Designing a minibinder against the small subunit of exodeoxyribonuclease 7

A lone phenylalanine sits one helical turn from a tyrosine in the target, the exodeoxyribonuclease 7 small subunit from Sphingobacterium. Its ring belongs to a largely helical surface that mixes aliphatic, polar and charged side chains.

Target sequence: MSAKITYNDAFTELQQIVSDIENGDINVDALGEKIRRASELITVCKAKLTASEEEVEKLLAKLEEETPSSDAE

Starting minibinder, 73 residues: SPRKVVAEFLRAILRILENAQRDPNSPVGRRDQREGLGVLLDSLKALAKDPGAAYEIAADNMRRVREILEAAQ

Co-folded model of the target and the binder:
Amino acid sequence: MSAKITYNDAFTELQQIVSDIENGDINVDALGEKIRRASELITVCKAKLTASEEEVEKLLAKLEEETPSSDAE
Amino acid sequence: SPRKVVAEFLRAILRILENAQRDPNSPVGRRDQREGLGVLLDSLKALAKDPGAAYEIAADNMRRVREILEAAQ
């Protein structure tokens, strides 16, 4: 589900949230909701950074195994 | 004010995300960027639970984020 939103889309929405917090006349409840949304967007961005590193690590591990593929099992 | 503290945290997060997007193979590495995002995300969650602690949380975590951003440059 988070894979549908791009890194750039999340970045842009985060910029909007910052603007809303700075310019809006918001109370603590509205601030909490803004923080929840920002946390979701940050989690998406963090996951995308992590996935890129894991893909490389998985590829290297697969190559080092040089396994007789799954058919050898 | 809690709004200003949250905005400062989000701006630091945006900077980390922008740097990651600009140079995905940075020598500082995605690990440091991912770790910085984690610290800021945890800080935002803590602020959502207790906005009255905003200044204590901000002072400690903003220093840590600044160190991460300086290392990324």

Every structure and outcome here is computed, and none comes from a binding experiment. Each variant is made from the best design so far. Substitutions and unlabelled residues belong to the binder, and target residues are identified as such.

R3K+R11V+L17R, all in helix 1, is predicted to bind more weakly than the starting design. Neither sequence is placed reliably on the target, so contacts cannot explain the difference. The starting design stays.

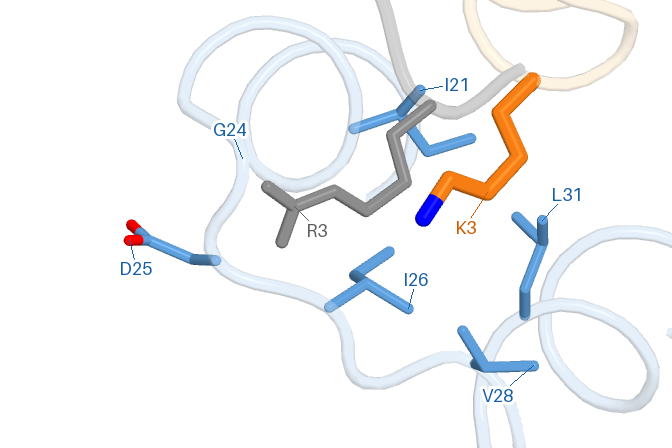
R3K near target I21, I26 and L31, with the old side chain gray, the new one orange and target residues blue. Here and below, any dashes link polar atoms that lie close in one sampled model; the text follows the consensus of the predictions, so the two can differ.

E8Q+G38D has higher predicted affinity and becomes the best design so far. The binder now adopts a defined position, in which D38 on helix 2 forms a salt bridge with target K46, while Q8 on helix 1 makes no lasting contact. Aspartate offers a complementary charge that glycine lacks, which may explain the gain, although the two substitutions are not tested separately.

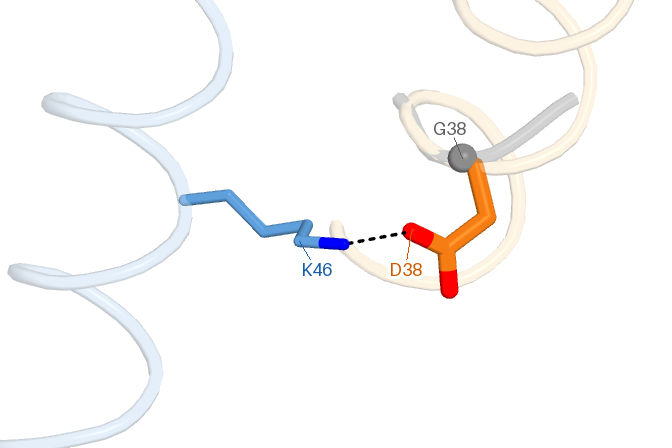
G38D with target K46.

With L10K+D38N+L44I, predicted affinity is far lower, and the variant is dropped. Beforehand, L10 rests against target V18, D38 pairs with target K46, and L44 grazes target I35, S39 and I42. Afterwards, no reliable binding arrangement remains. Putting a charge on a nonpolar contact and neutralizing a salt bridge are both plausible causes, and the reshaped side chain at 44 may contribute.

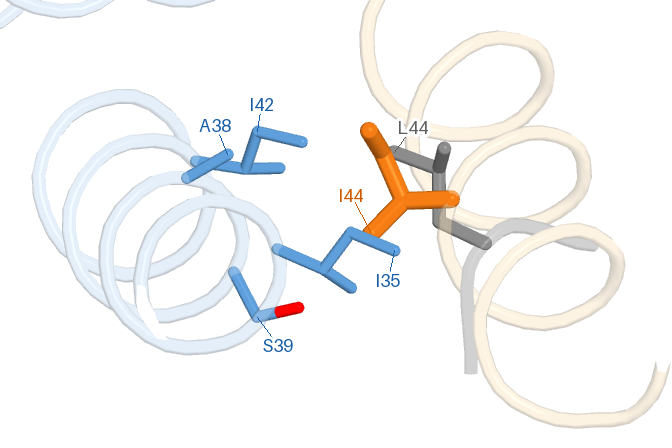
L44I with target I35, A38, S39 and I42.

K4R+L69V leaves predicted affinity about the same and is not kept. Neither position 4 in helix 1 nor position 69 in helix 3 consistently reaches the target, before or after these conservative changes.

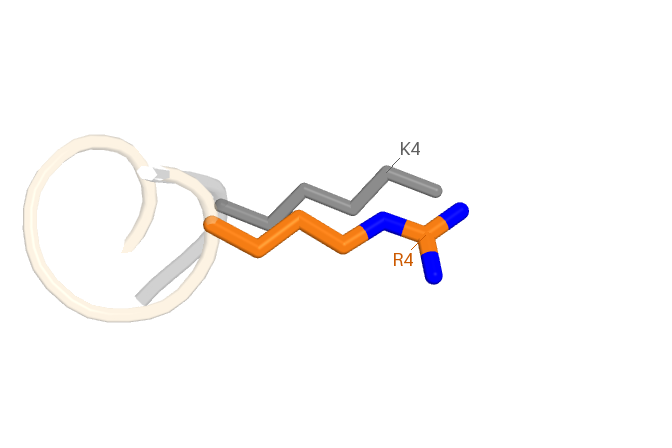
K4R, with no target residue near enough to draw.

V6F+A7E+L17M is predicted to bind far more weakly and is discarded. In the best design so far, V6 lies against target L31 and I35, and A7 brushes target E22. L17 meets target Y7, F11 and C45, with a backbone hydrogen bond to that tyrosine. The variant has no dependable placement. Phenylalanine may crowd its site, glutamate may repel target E22, and flexible methionine may fit less snugly than leucine.

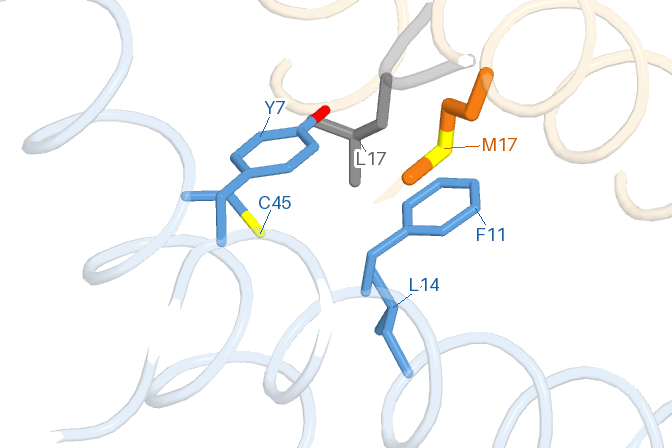
L17M with target Y7, F11, L14 and C45.

Predicted affinity is lower for R11Y+Q21F, which is set aside. R11 had touched target V18 and formed a salt bridge with target E22, while Q21 had rested on target Y7 and hydrogen-bonded to target N8. The aromatic replacements cannot reproduce that salt bridge and hydrogen bond, perhaps explaining why the binder's position becomes uncertain.

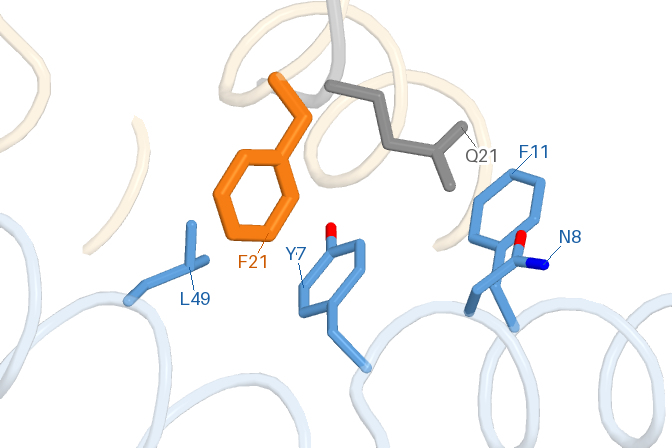
Q21F with target Y7, N8, F11 and L49.

I13E+G36I+K45E is predicted to bind more tightly, and all three substitutions carry forward. Position 13 gives up its contact with target I42, I36 makes no regular contact, and E45 only skims target S39. Elsewhere, K4 and Q8 now meet target E22, and A7 meets target I21. Meanwhile, V6 leaves target I35, and the hydrogen bonds from R3 to target G24 and from L17 to target Y7 disappear. The binder seems to settle differently, and replacing glycine may steady helix 2, but contacts at the substituted positions do not explain the gain.

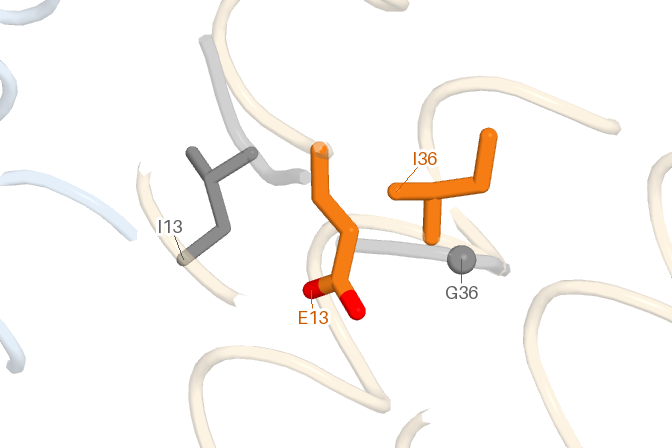
I13E and G36I, with the old binder laid onto the new pose and no target residue near enough to draw.

R34H+L37Y makes little difference to predicted affinity and is not adopted. On helix 2, H34 trades arginine's salt bridge with target E53 for a hydrogen bond to target T50 and contact with target K46. Y37 keeps leucine's contacts with target I42, C45 and K46, reaches target L49 and hydrogen-bonds to target Y7. On helix 1, R11 gains contact with target V18, but R3, K4 and Q8 lose packing. The gains and losses may cancel.

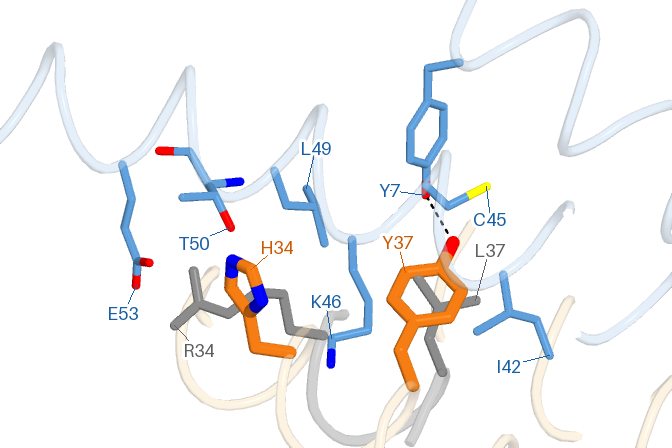
L37Y and R34H with target Y7, I42, K46, L49, T50 and E53.

K4N+L44I has lower predicted affinity, so neither change stays. N4 still touches target E22 and adds a hydrogen bond to its backbone, I44 still meets target I35, and R3 gains target I21. These contacts do not account for the decline. One possibility is that isoleucine, which branches next to the backbone, suits helix 2 less well here than leucine.

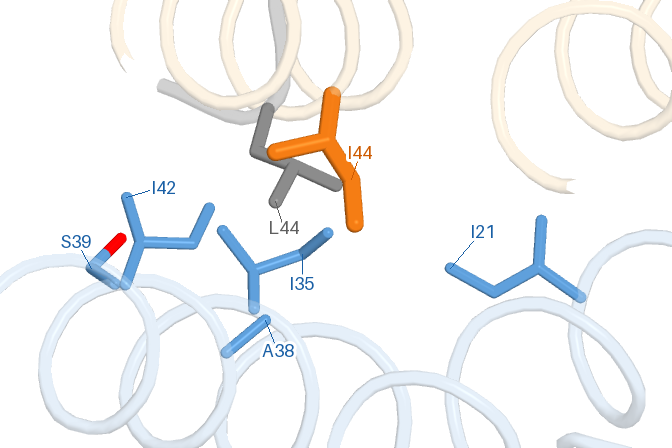
L44I with target I21, I35, A38, S39 and I42.

V39L is predicted to bind more tightly, giving a new best design so far. Neither side chain at this helix 2 position holds a contact with the target, although R3 gains one with target I21. The benefit is probably indirect, perhaps through leucine's greater helix propensity or better packing within the binder.

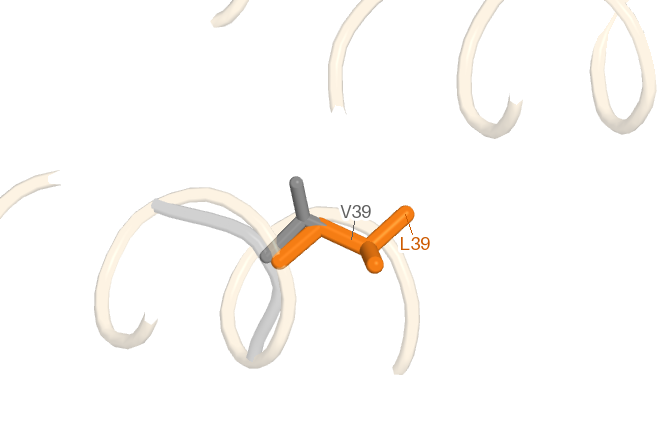
V39L, with no target residue within drawing distance.

For R3I+L14W, predicted affinity is far lower, and the pair is rejected. R3 had lain along target I21 and L31 and hydrogen-bonded to the backbone of target loop residue I26. The shorter I3 loses that bond and hardly reaches either side chain. W14 retains leucine's contacts with target F11, L14 and Q15 but loses target V18, and E18 loses its hydrogen bond to target Q15. Tryptophan may be too bulky here, though either substitution could be responsible.

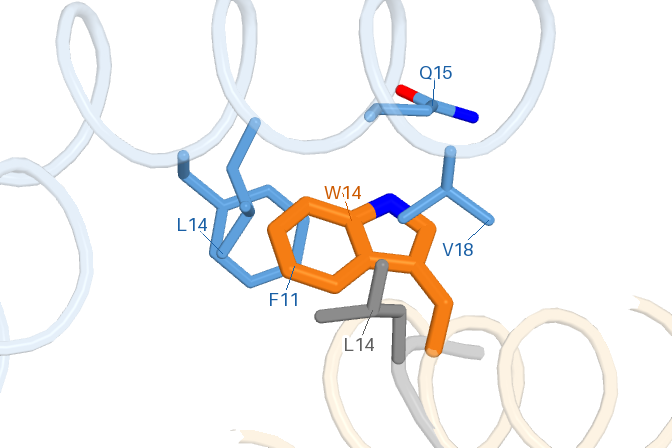
L14W with target F11, L14, Q15 and V18.

R30A+L40I gives higher predicted affinity, and both helix 2 substitutions are retained. R30 had contacted target L49 and hydrogen-bonded to target S52, whereas A30 sits against target E53. I40 meets target I42, as leucine did. Alanine may help by favoring the helix, or isoleucine by fitting more closely, but the contacts leave the cause open.

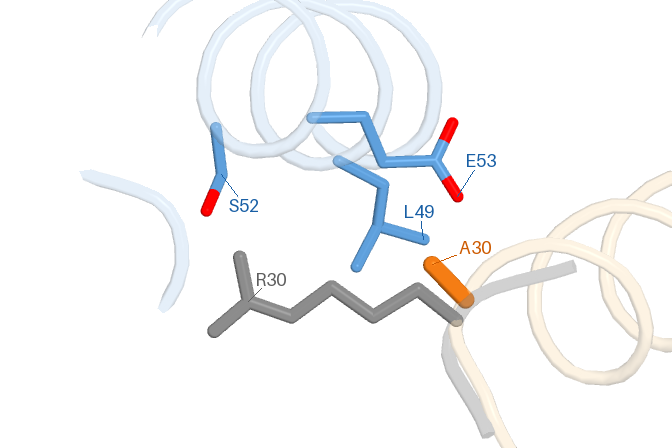
R30A with target L49, S52 and E53.

Predicted affinity is essentially unchanged by R3K+A48L, which is not carried forward. K3 touches target I21 in place of arginine's contacts with target I26 and L31. L48 meets target G32, where alanine met target I35. L47 also loses target I35, while R34 gains target K46. The contacts appear to be redistributed without net benefit.

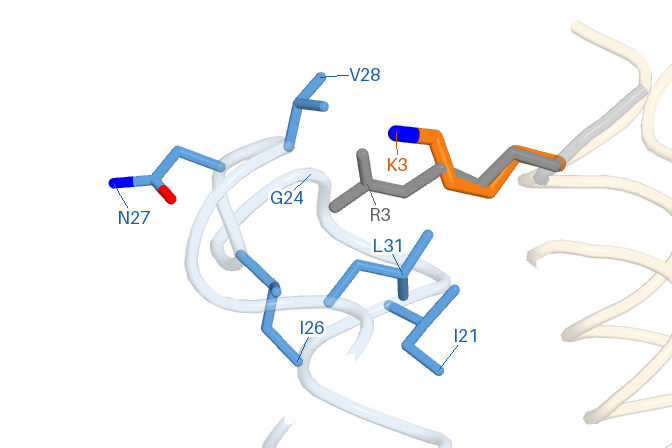
R3K with target I21, G24, I26 and L31.

K4R+L41A is predicted to bind about as tightly as the best design so far, which stays in place. R4 touches target E22 more lightly than lysine did. A41 loses target S39 but still reaches target I42, suggesting that a large side chain is dispensable at 41.

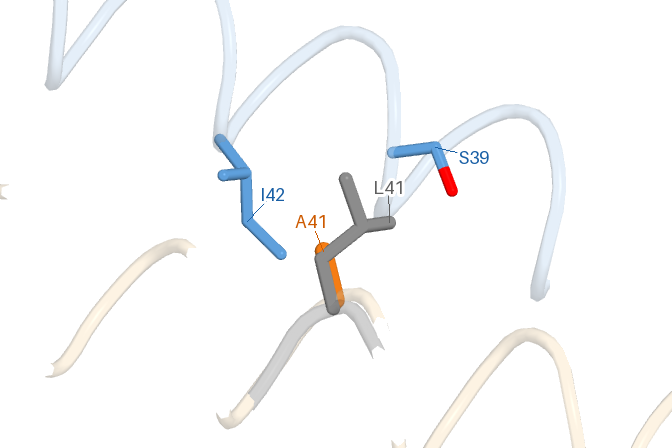
L41A with target S39 and I42.

L14V+L44V is predicted to bind far more weakly, so both leucines remain. V14 keeps target F11, L14 and Q15 but falls short of target V18, while V44 still meets target I35. Valine is shorter than leucine and less favorable in helices, so either position could suffer. Both valine and tryptophan at 14 lose target V18, suggesting that shape matters there as well as hydrophobicity.

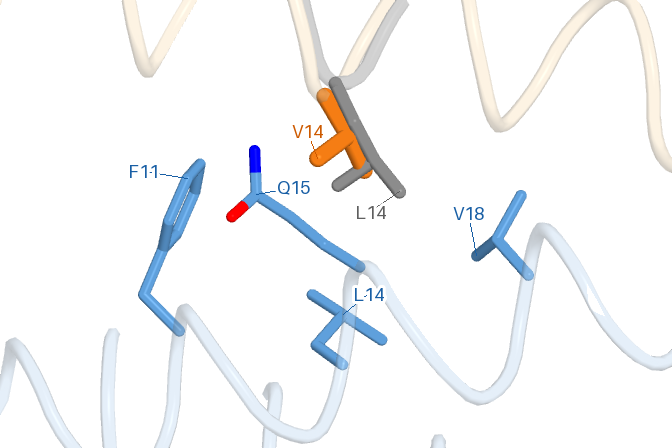
L14V with target F11, L14, Q15 and V18.

A7Y+R11Y+Q33I has far lower predicted affinity and is not kept. Previously, A7 nestles against target I21 and E22, R11 pairs with that glutamate, and Q33 touches target L49. The variant cannot be placed with confidence. Crowding at 7 and loss of the charge at 11 are plausible causes, and the latter also fits the earlier variant containing R11Y.

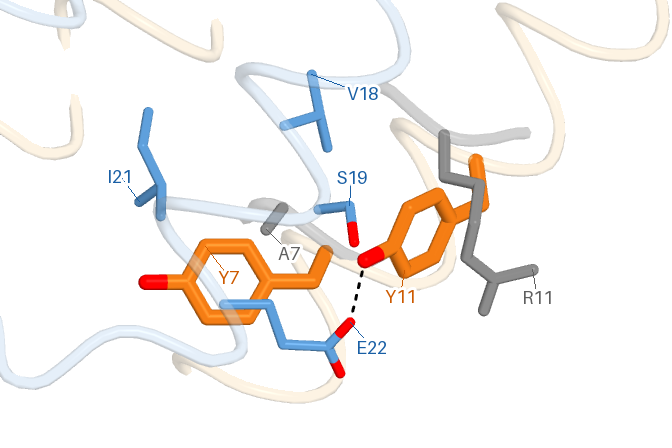
R11Y and A7Y with target V18, S19, I21 and E22.

The best design overall carries E8Q+I13E+R30A+G36I+G38D+V39L+L40I+K45E. It is predicted to bind far more tightly than the start, through a confidently modelled interface.

Final sequence: SPRKVVAQFLRAELRILENAQRDPNSPVGARDQREILDLILDSLEALAKDPGAAYEIAADNMRRVREILEAAQ

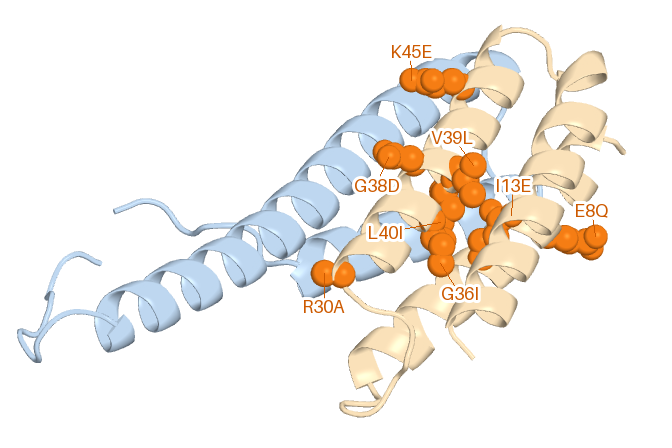
The final complex, with the target pale blue, the binder pale orange and side chains that differ from the start as orange spheres.

Against this target, the predictions favor a nonpolar face built from two helices. On helix 1, L10, L14 and L17 cover the patch around target F11 and V18. On helix 2, L37 and I40 meet target I42, while L44 and L47 meet target I35. Complementary charges border this face: R11 pairs with target E22, R34 with target E53, and D38 with target K46. Hydrogen bonds from R3 to the backbone of target I26 and from E18 to target Q15 add polar contacts.

The predictions also favor leucine at 14, 39 and 44 and a small residue at 7, while tolerating some change at 3, 34, 37, 41 and 48. They argue against placing a charge at 10, removing the charges at 11 or 38, adding bulk at 6 or 7, and resizing 14. Because these warnings come from combined substitutions, each remains an inference about the individual position.